# Fitting a nanobody to a helicase-associated domain

Oily side chains favor burial, while charged ones need water or an opposite charge nearby. A binder has to satisfy both at this site on a helicase-associated domain-containing protein from Emiliania huxleyi, where a hydrophobic stretch of helices and loops lies beside an arginine-rich surface.

Target sequence: RWASRQRMLRRTGALSDSMVDELDELGFVWDPLMHAWEQRLEELEAFAAENGHASPPVDYAQSPGLPAWVARQRVLHKRGELLSARREALEQLGFEFDPSSAKWEQ

Starting nanobody: QVQLVESGGGLVQPGGSLRLSCAASGFTFSDYIMNWYRQVPGQGLEWVTSILQDGDPFYADSVKGRFTVSRDNPKSTVSLQMNSLKPEDTGVYYCMALRFEGEFSIHWGQGTQVTVSS

Each round mutates the parent sequence, meaning the best design so far. All structures and mutation effects here come from computational prediction, and none is measured.

## Round 1: L to F at position 52, F to L at position 58

In the binder's CDR2 loop, L52 grazes target L33 and A36, while F58 rests on target P32 and A36. Under this swap, predicted affinity moves downward.

The variant has no reliable placement on the target, and either mutation could be responsible.

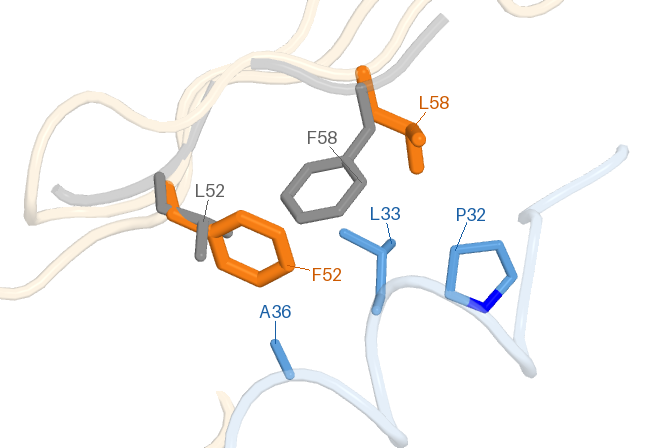
L to F at position 52 and F to L at position 58, with old side chains gray, new ones orange, and target P32, L33 and A36 blue. In every panel, a dashed line is a polar contact in that particular model; a bond that most other predictions lack is treated as absent in the text.

## Round 2: Q to D at position 53, R to G at position 99

Binder Q53 lies against target R72. In CDR3, R99 forms a salt bridge with target E81 but sits near the like-charged R79. With both replaced, the modelled hold on the target is looser.

No dependable pose emerges. Glycine removes a possible repulsion but also the salt bridge, and its effect cannot be separated from the aspartate's.

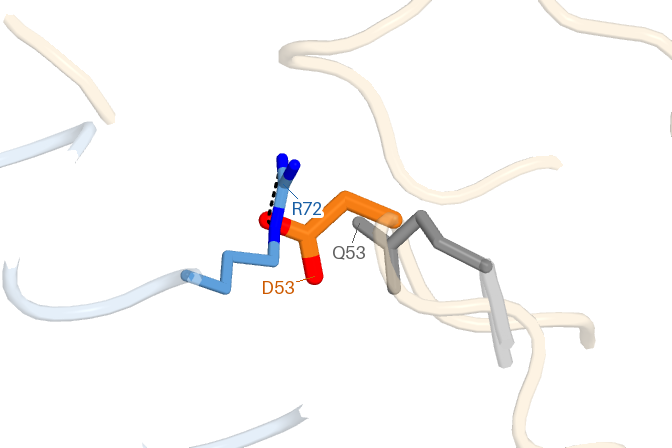
Q to D at position 53, beside target R72.

## Round 3: L to F at position 98

L98 in CDR3 touches target F28. With phenylalanine here, the binder is predicted to be on par with the parent sequence.

The ring reaches target L23 as well as F28, but binder F100 loses contact with target W30. Gain and loss may cancel, and the mutation is not kept.

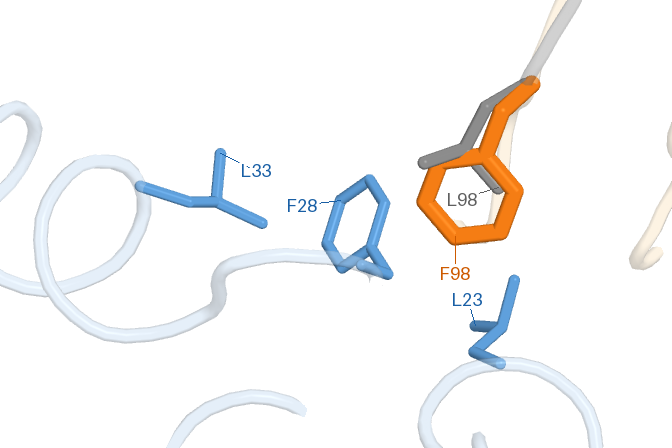
L to F at position 98, with target L23, F28 and L33.

## Round 4: S to T at position 30

S30 in CDR1 only brushes target R72. Under the mutation to threonine, computed affinity hardly moves.

Threonine makes the same marginal contact, so its extra methyl group probably has little to do. Serine stays.

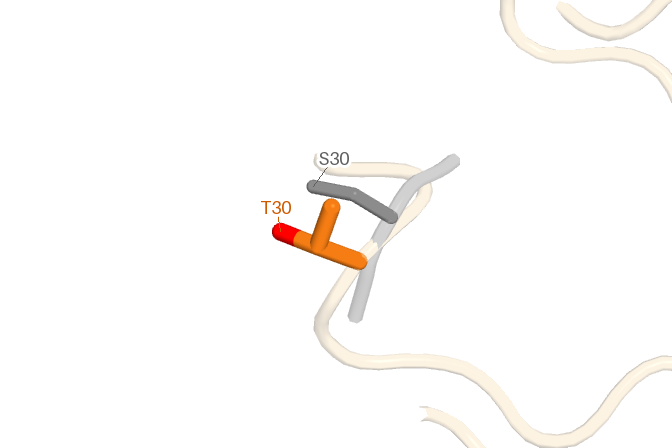
S to T at position 30, with no target residue close enough to draw.

## Round 5: L to R at position 98

The change puts arginine in place of the binder leucine that meets target F28. The expected effect is a looser hold.

The complex cannot be modelled with confidence. A plausible reason is the cost of drawing a charge out of water into a hydrophobic patch.

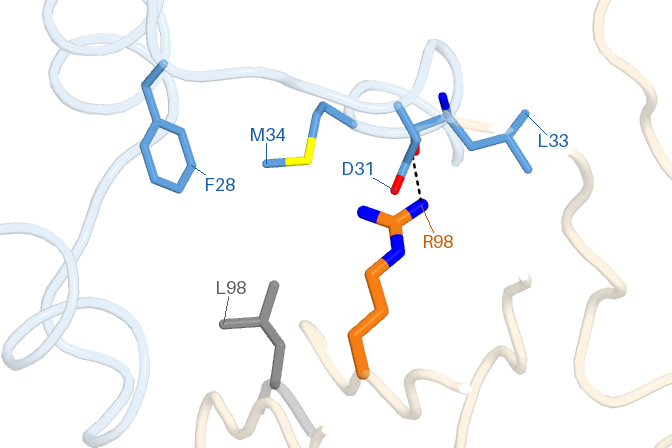
L to R at position 98, with target F28, D31, L33 and M34.

## Round 6: E to I at position 101

Binder E101 leans on target L76 and forms a salt bridge with target R86. Isoleucine here is predicted to make a poorer binder than the parent sequence.

Its contacts are uncertain. Isoleucine offers carbon for packing but cannot pair with arginine, which suggests that the charge matters.

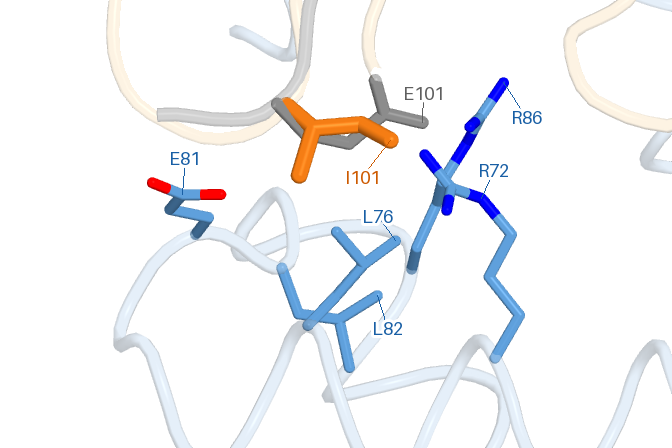
E to I at position 101, laid onto the earlier design's pose near target R72, L76 and R86.

## Round 7: E to K at position 101

Lysine reverses the charge of the binder glutamate beside target L76 and R86. Under this mutation, predicted affinity falls.

No trustworthy pose results, though a positive side chain would presumably be repelled by the target's nearby arginines.

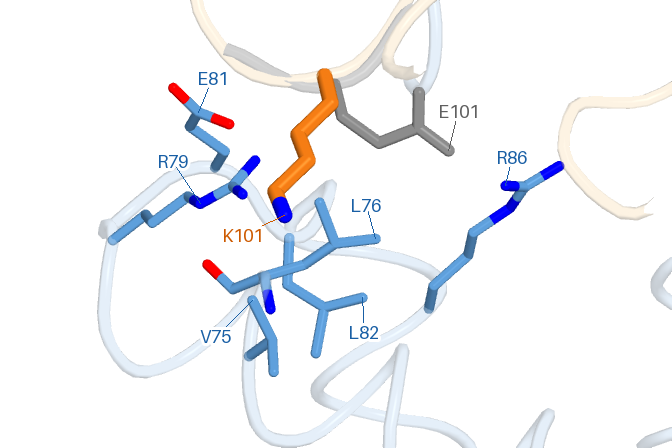
E to K at position 101, laid onto the earlier design's pose near target L76, R79, E81 and R86.

## Round 8: Q to D at position 53

This time the binder glutamine against target R72 changes alone. The computed hold is looser.

An acid beside arginine looks attractive, yet the variant finds no convincing placement. Aspartate is shorter than glutamine and may give up packing without reaching a good salt bridge geometry.

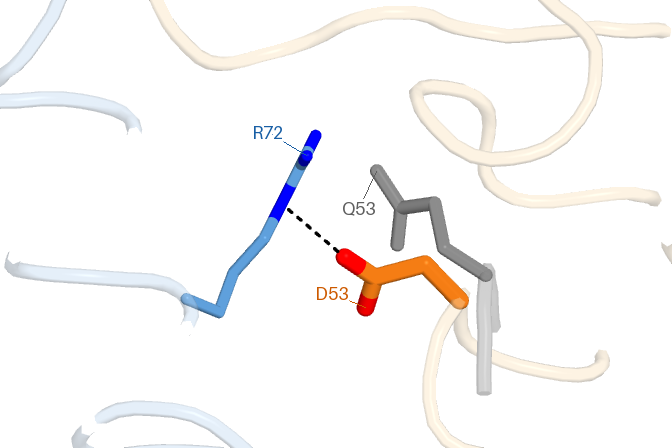
Q to D at position 53, with target R72.

## Round 9: Q to I at position 53, F to I at position 58

Binder Q53 contacts target R72, and F58 covers target P32 and A36. Isoleucine at both positions is expected to give a poorer binder than the parent sequence.

The binding mode is unresolved. Both variants that replace F58 fare worse, but each carries another mutation, so the ring's importance remains tentative.

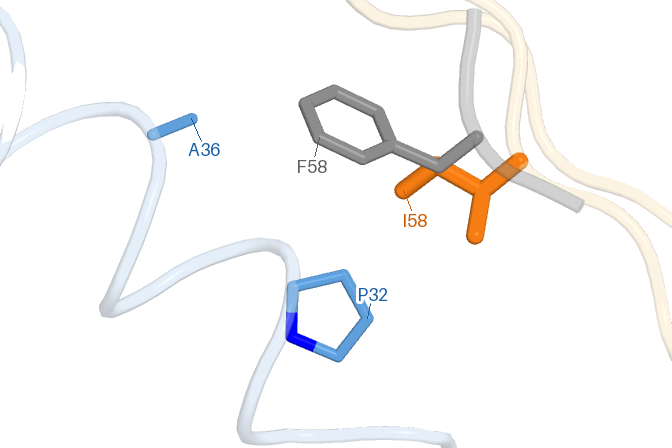
F to I at position 58, with target P32 and A36.

## Round 10: E to Y at position 101

Tyrosine brings a ring and a hydroxyl to where the binder's glutamate meets target L76 and R86. Under this mutation, modelled affinity moves downward.

There is no firm pose to inspect. A neutral hydrogen-bonding group apparently cannot stand in for the carboxylate.

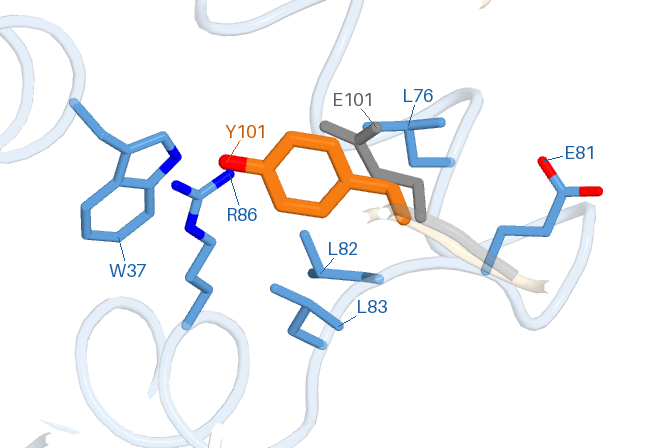
E to Y at position 101, laid onto the earlier design's pose near target W37, L76 and R86.

## Round 11: E to R at position 101

The change swaps the binder's partner for target R86 for an arginine, with the acidic target E81 also nearby. The predicted effect is a looser hold.

Again the placement is uncertain. Hydrophobic, aromatic and positive replacements all fall short, and the lost negative charge is the simplest shared explanation.

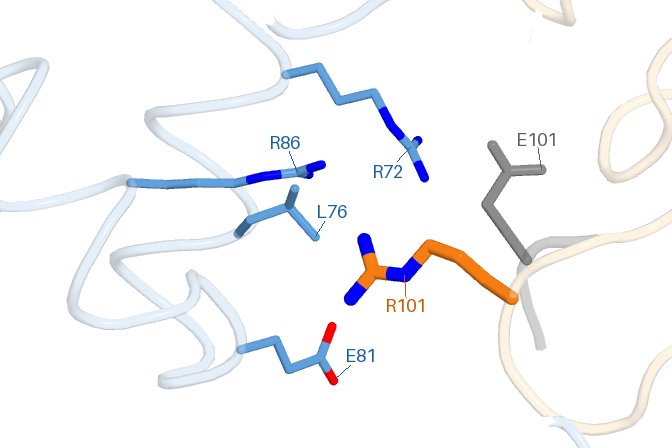
E to R at position 101, with target R72, L76, E81 and R86.

## Round 12: F to V at position 104

F104 in CDR3 nestles against target L15, M19 and L23. With valine, the design is predicted to bind less well than the parent sequence.

No clear pose is available, but valine may be too short to span this patch, and its side chain offers no polar interaction in exchange.

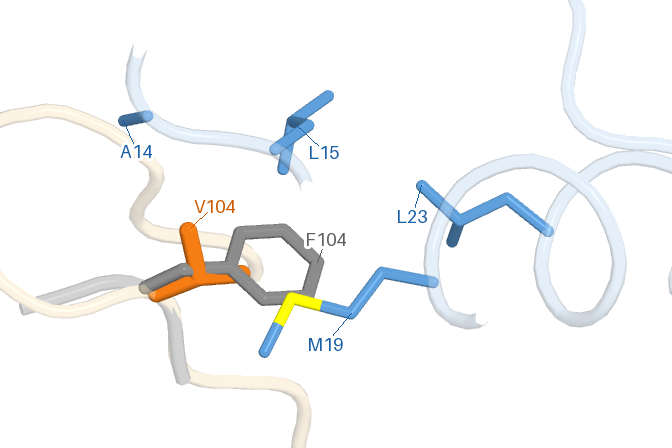
F to V at position 104, with target A14, L15, M19 and L23.

## Round 13: S to Y at position 50

The parent sequence is still the starting nanobody, whose S50 in CDR2 makes no consistent target contact. Under the mutation to tyrosine, predicted affinity moves sharply upward.

Y50 lies against target F28 and hydrogen bonds to the backbone of target V29 and L33. It seems to bridge a gap that serine cannot, burying surface while anchoring its hydroxyl. Y50 joins the parent sequence.

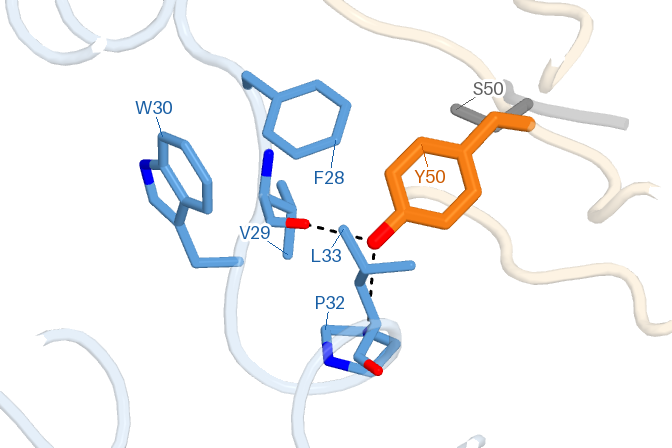
S to Y at position 50, with target F28, V29, W30, P32 and L33.

## Round 14: F to R at position 100

In the new parent sequence, F100 sits among target L15, L23, F28, W30 and L33. The change is to arginine, and the modelled hold becomes far looser.

R100 retains only L15 and L33. Its carbon stem can still pack, but its charged tip probably suits this oily hollow badly.

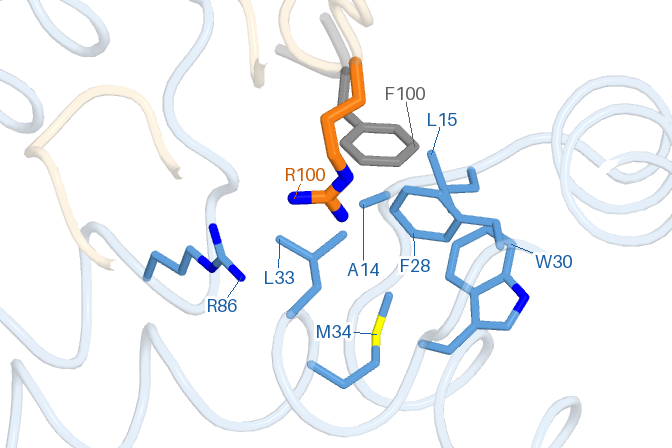
F to R at position 100, with target L15, F28, W30 and L33.

## Round 15: L to F at position 98

This mutation returns with Y50 present, and binder L98 now touches both target L23 and F28. Phenylalanine is expected to make a poorer binder than the parent sequence.

F98 gains no new partner, while binder F100 loses target L23, F28 and W30. The larger ring appears to crowd its neighbor, as in round 3, but without compensation. A neutral mutation can become costly in a different background.

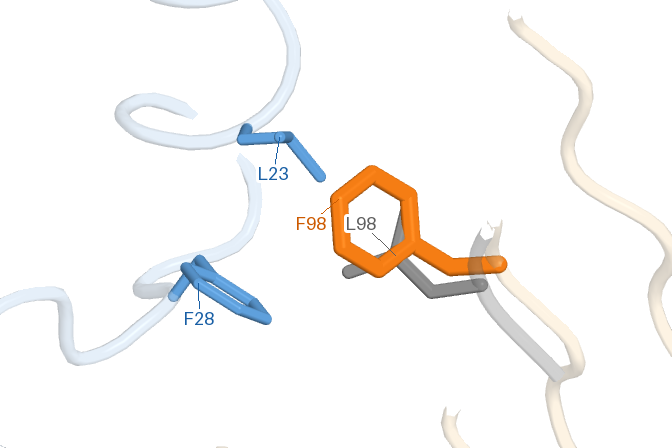
L to F at position 98, with target L23 and F28.

## Round 16: Q to D at position 53, R to D at position 99

Binder Q53 rests on target R72, and R99 sits near target R79 while pairing with E81. Under the two mutations, computed affinity drops steeply.

No credible pose remains. D53 is already unfavorable alone in round 8, and D99 may add repulsion from target E81, though its share is unknown.

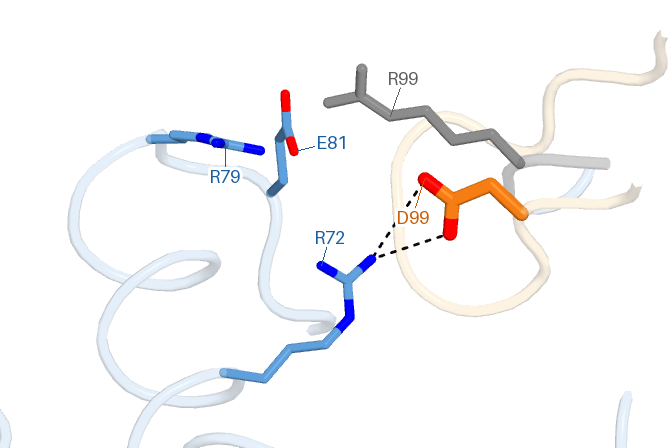
R to D at position 99, with target R72, R79 and E81.

## Round 17: F to I at position 104

The change puts isoleucine where the binder's ring meets target L15, M19 and L23. The predicted hold is looser.

I104 keeps target L15 and M19 and picks up A14, but loses L23. Like valine, it may sacrifice reach without adding a different kind of interaction.

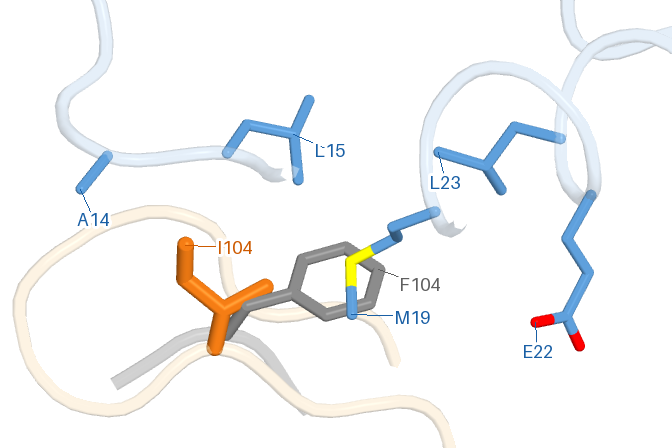
F to I at position 104, with target A14, L15, M19 and L23.

## Round 18: F to M at position 100, F to Q at position 104

Binder F100 contacts target L15, L23, F28, W30 and L33, and F104 contacts target L15, M19 and L23. With methionine and glutamine, the design is predicted to bind better than the parent sequence.

M100 keeps target L15, W30 and L33. Q104 touches L15 and hydrogen bonds to the backbone of target A14 and S16, while binder I106 gains contact with target M19 and L23. Glutamine may therefore add polar anchoring as a neighbor covers the vacated patch. Neither mutation is tested alone, so the credit belongs to the pair, and both are carried forward.

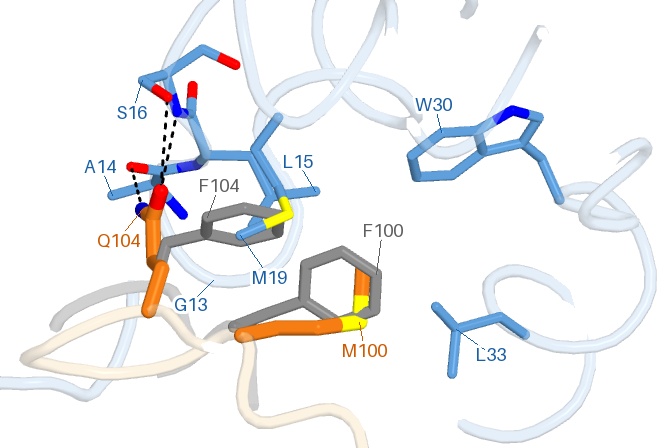
F to M at position 100 and F to Q at position 104, with target A14, L15, S16, W30 and L33.

## Round 19: N to G at position 35, L to V at position 52

Binder N35 skims target F28, and L52 now rests against target L33. Under these mutations, predicted affinity moves far downward.

G35 has no steady contact, and V52 scarcely reaches L33. Binder Y50 gains packing against target V29 and L33 but loses its hydrogen bond to the L33 backbone. Binder Y37 loses its bond to the target L26 backbone, and M100 loses target W30. One or both original residues may brace these neighbors, and both stay.

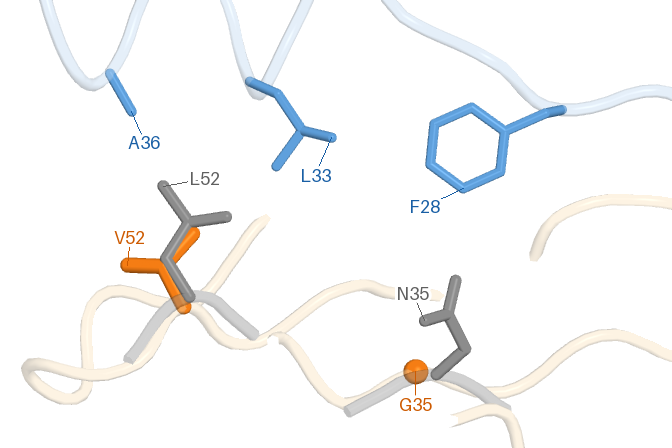
N to G at position 35 and L to V at position 52, with target F28, L33 and A36.

## The resulting design

The best design comes from round 18 and carries S to Y at position 50, F to M at position 100 and F to Q at position 104. It is predicted to bind far better than the starting nanobody, with moderate confidence in the modelled interface.

Final sequence: QVQLVESGGGLVQPGGSLRLSCAASGFTFSDYIMNWYRQVPGQGLEWVTYILQDGDPFYADSVKGRFTVSRDNPKSTVSLQMNSLKPEDTGVYYCMALRMEGEQSIHWGQGTQVTVSS

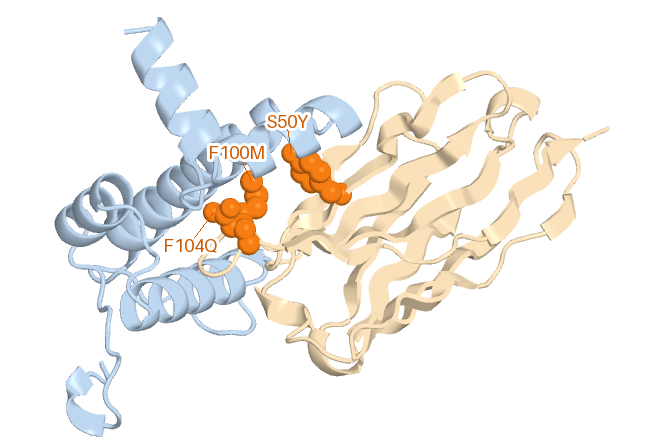
The final complex, with the target pale blue, the binder pale orange and side chains that differ from the start as orange spheres.

## What this target wants from a binder

On the hydrophobic side, the predictions favor packing combined with hydrogen bonds to the target's backbone. Tyrosine at binder position 50 is the clearest case. They also favor leucine at 98, a nonpolar side chain at 100, and glutamine at 104 when paired with M100. Binder Y37, W47, F58, I106 and W108 complete this surface, although their individual contributions are untested.

On the charged side, the predictions favor glutamate at binder position 101, which pairs with target R86 at the start and R72 in the final model, and glutamine over aspartate at 53. Further modelled salt bridges link binder D31 to target R72 and R79, binder D54 to target R40, and binder R99 to target E81.

In the binder, the predictions argue against arginine at 98 or 100, a bulky ring at 98 alongside Y50, loss of the acid at 101, valine or isoleucine at 104, and trimming N35 and L52 together.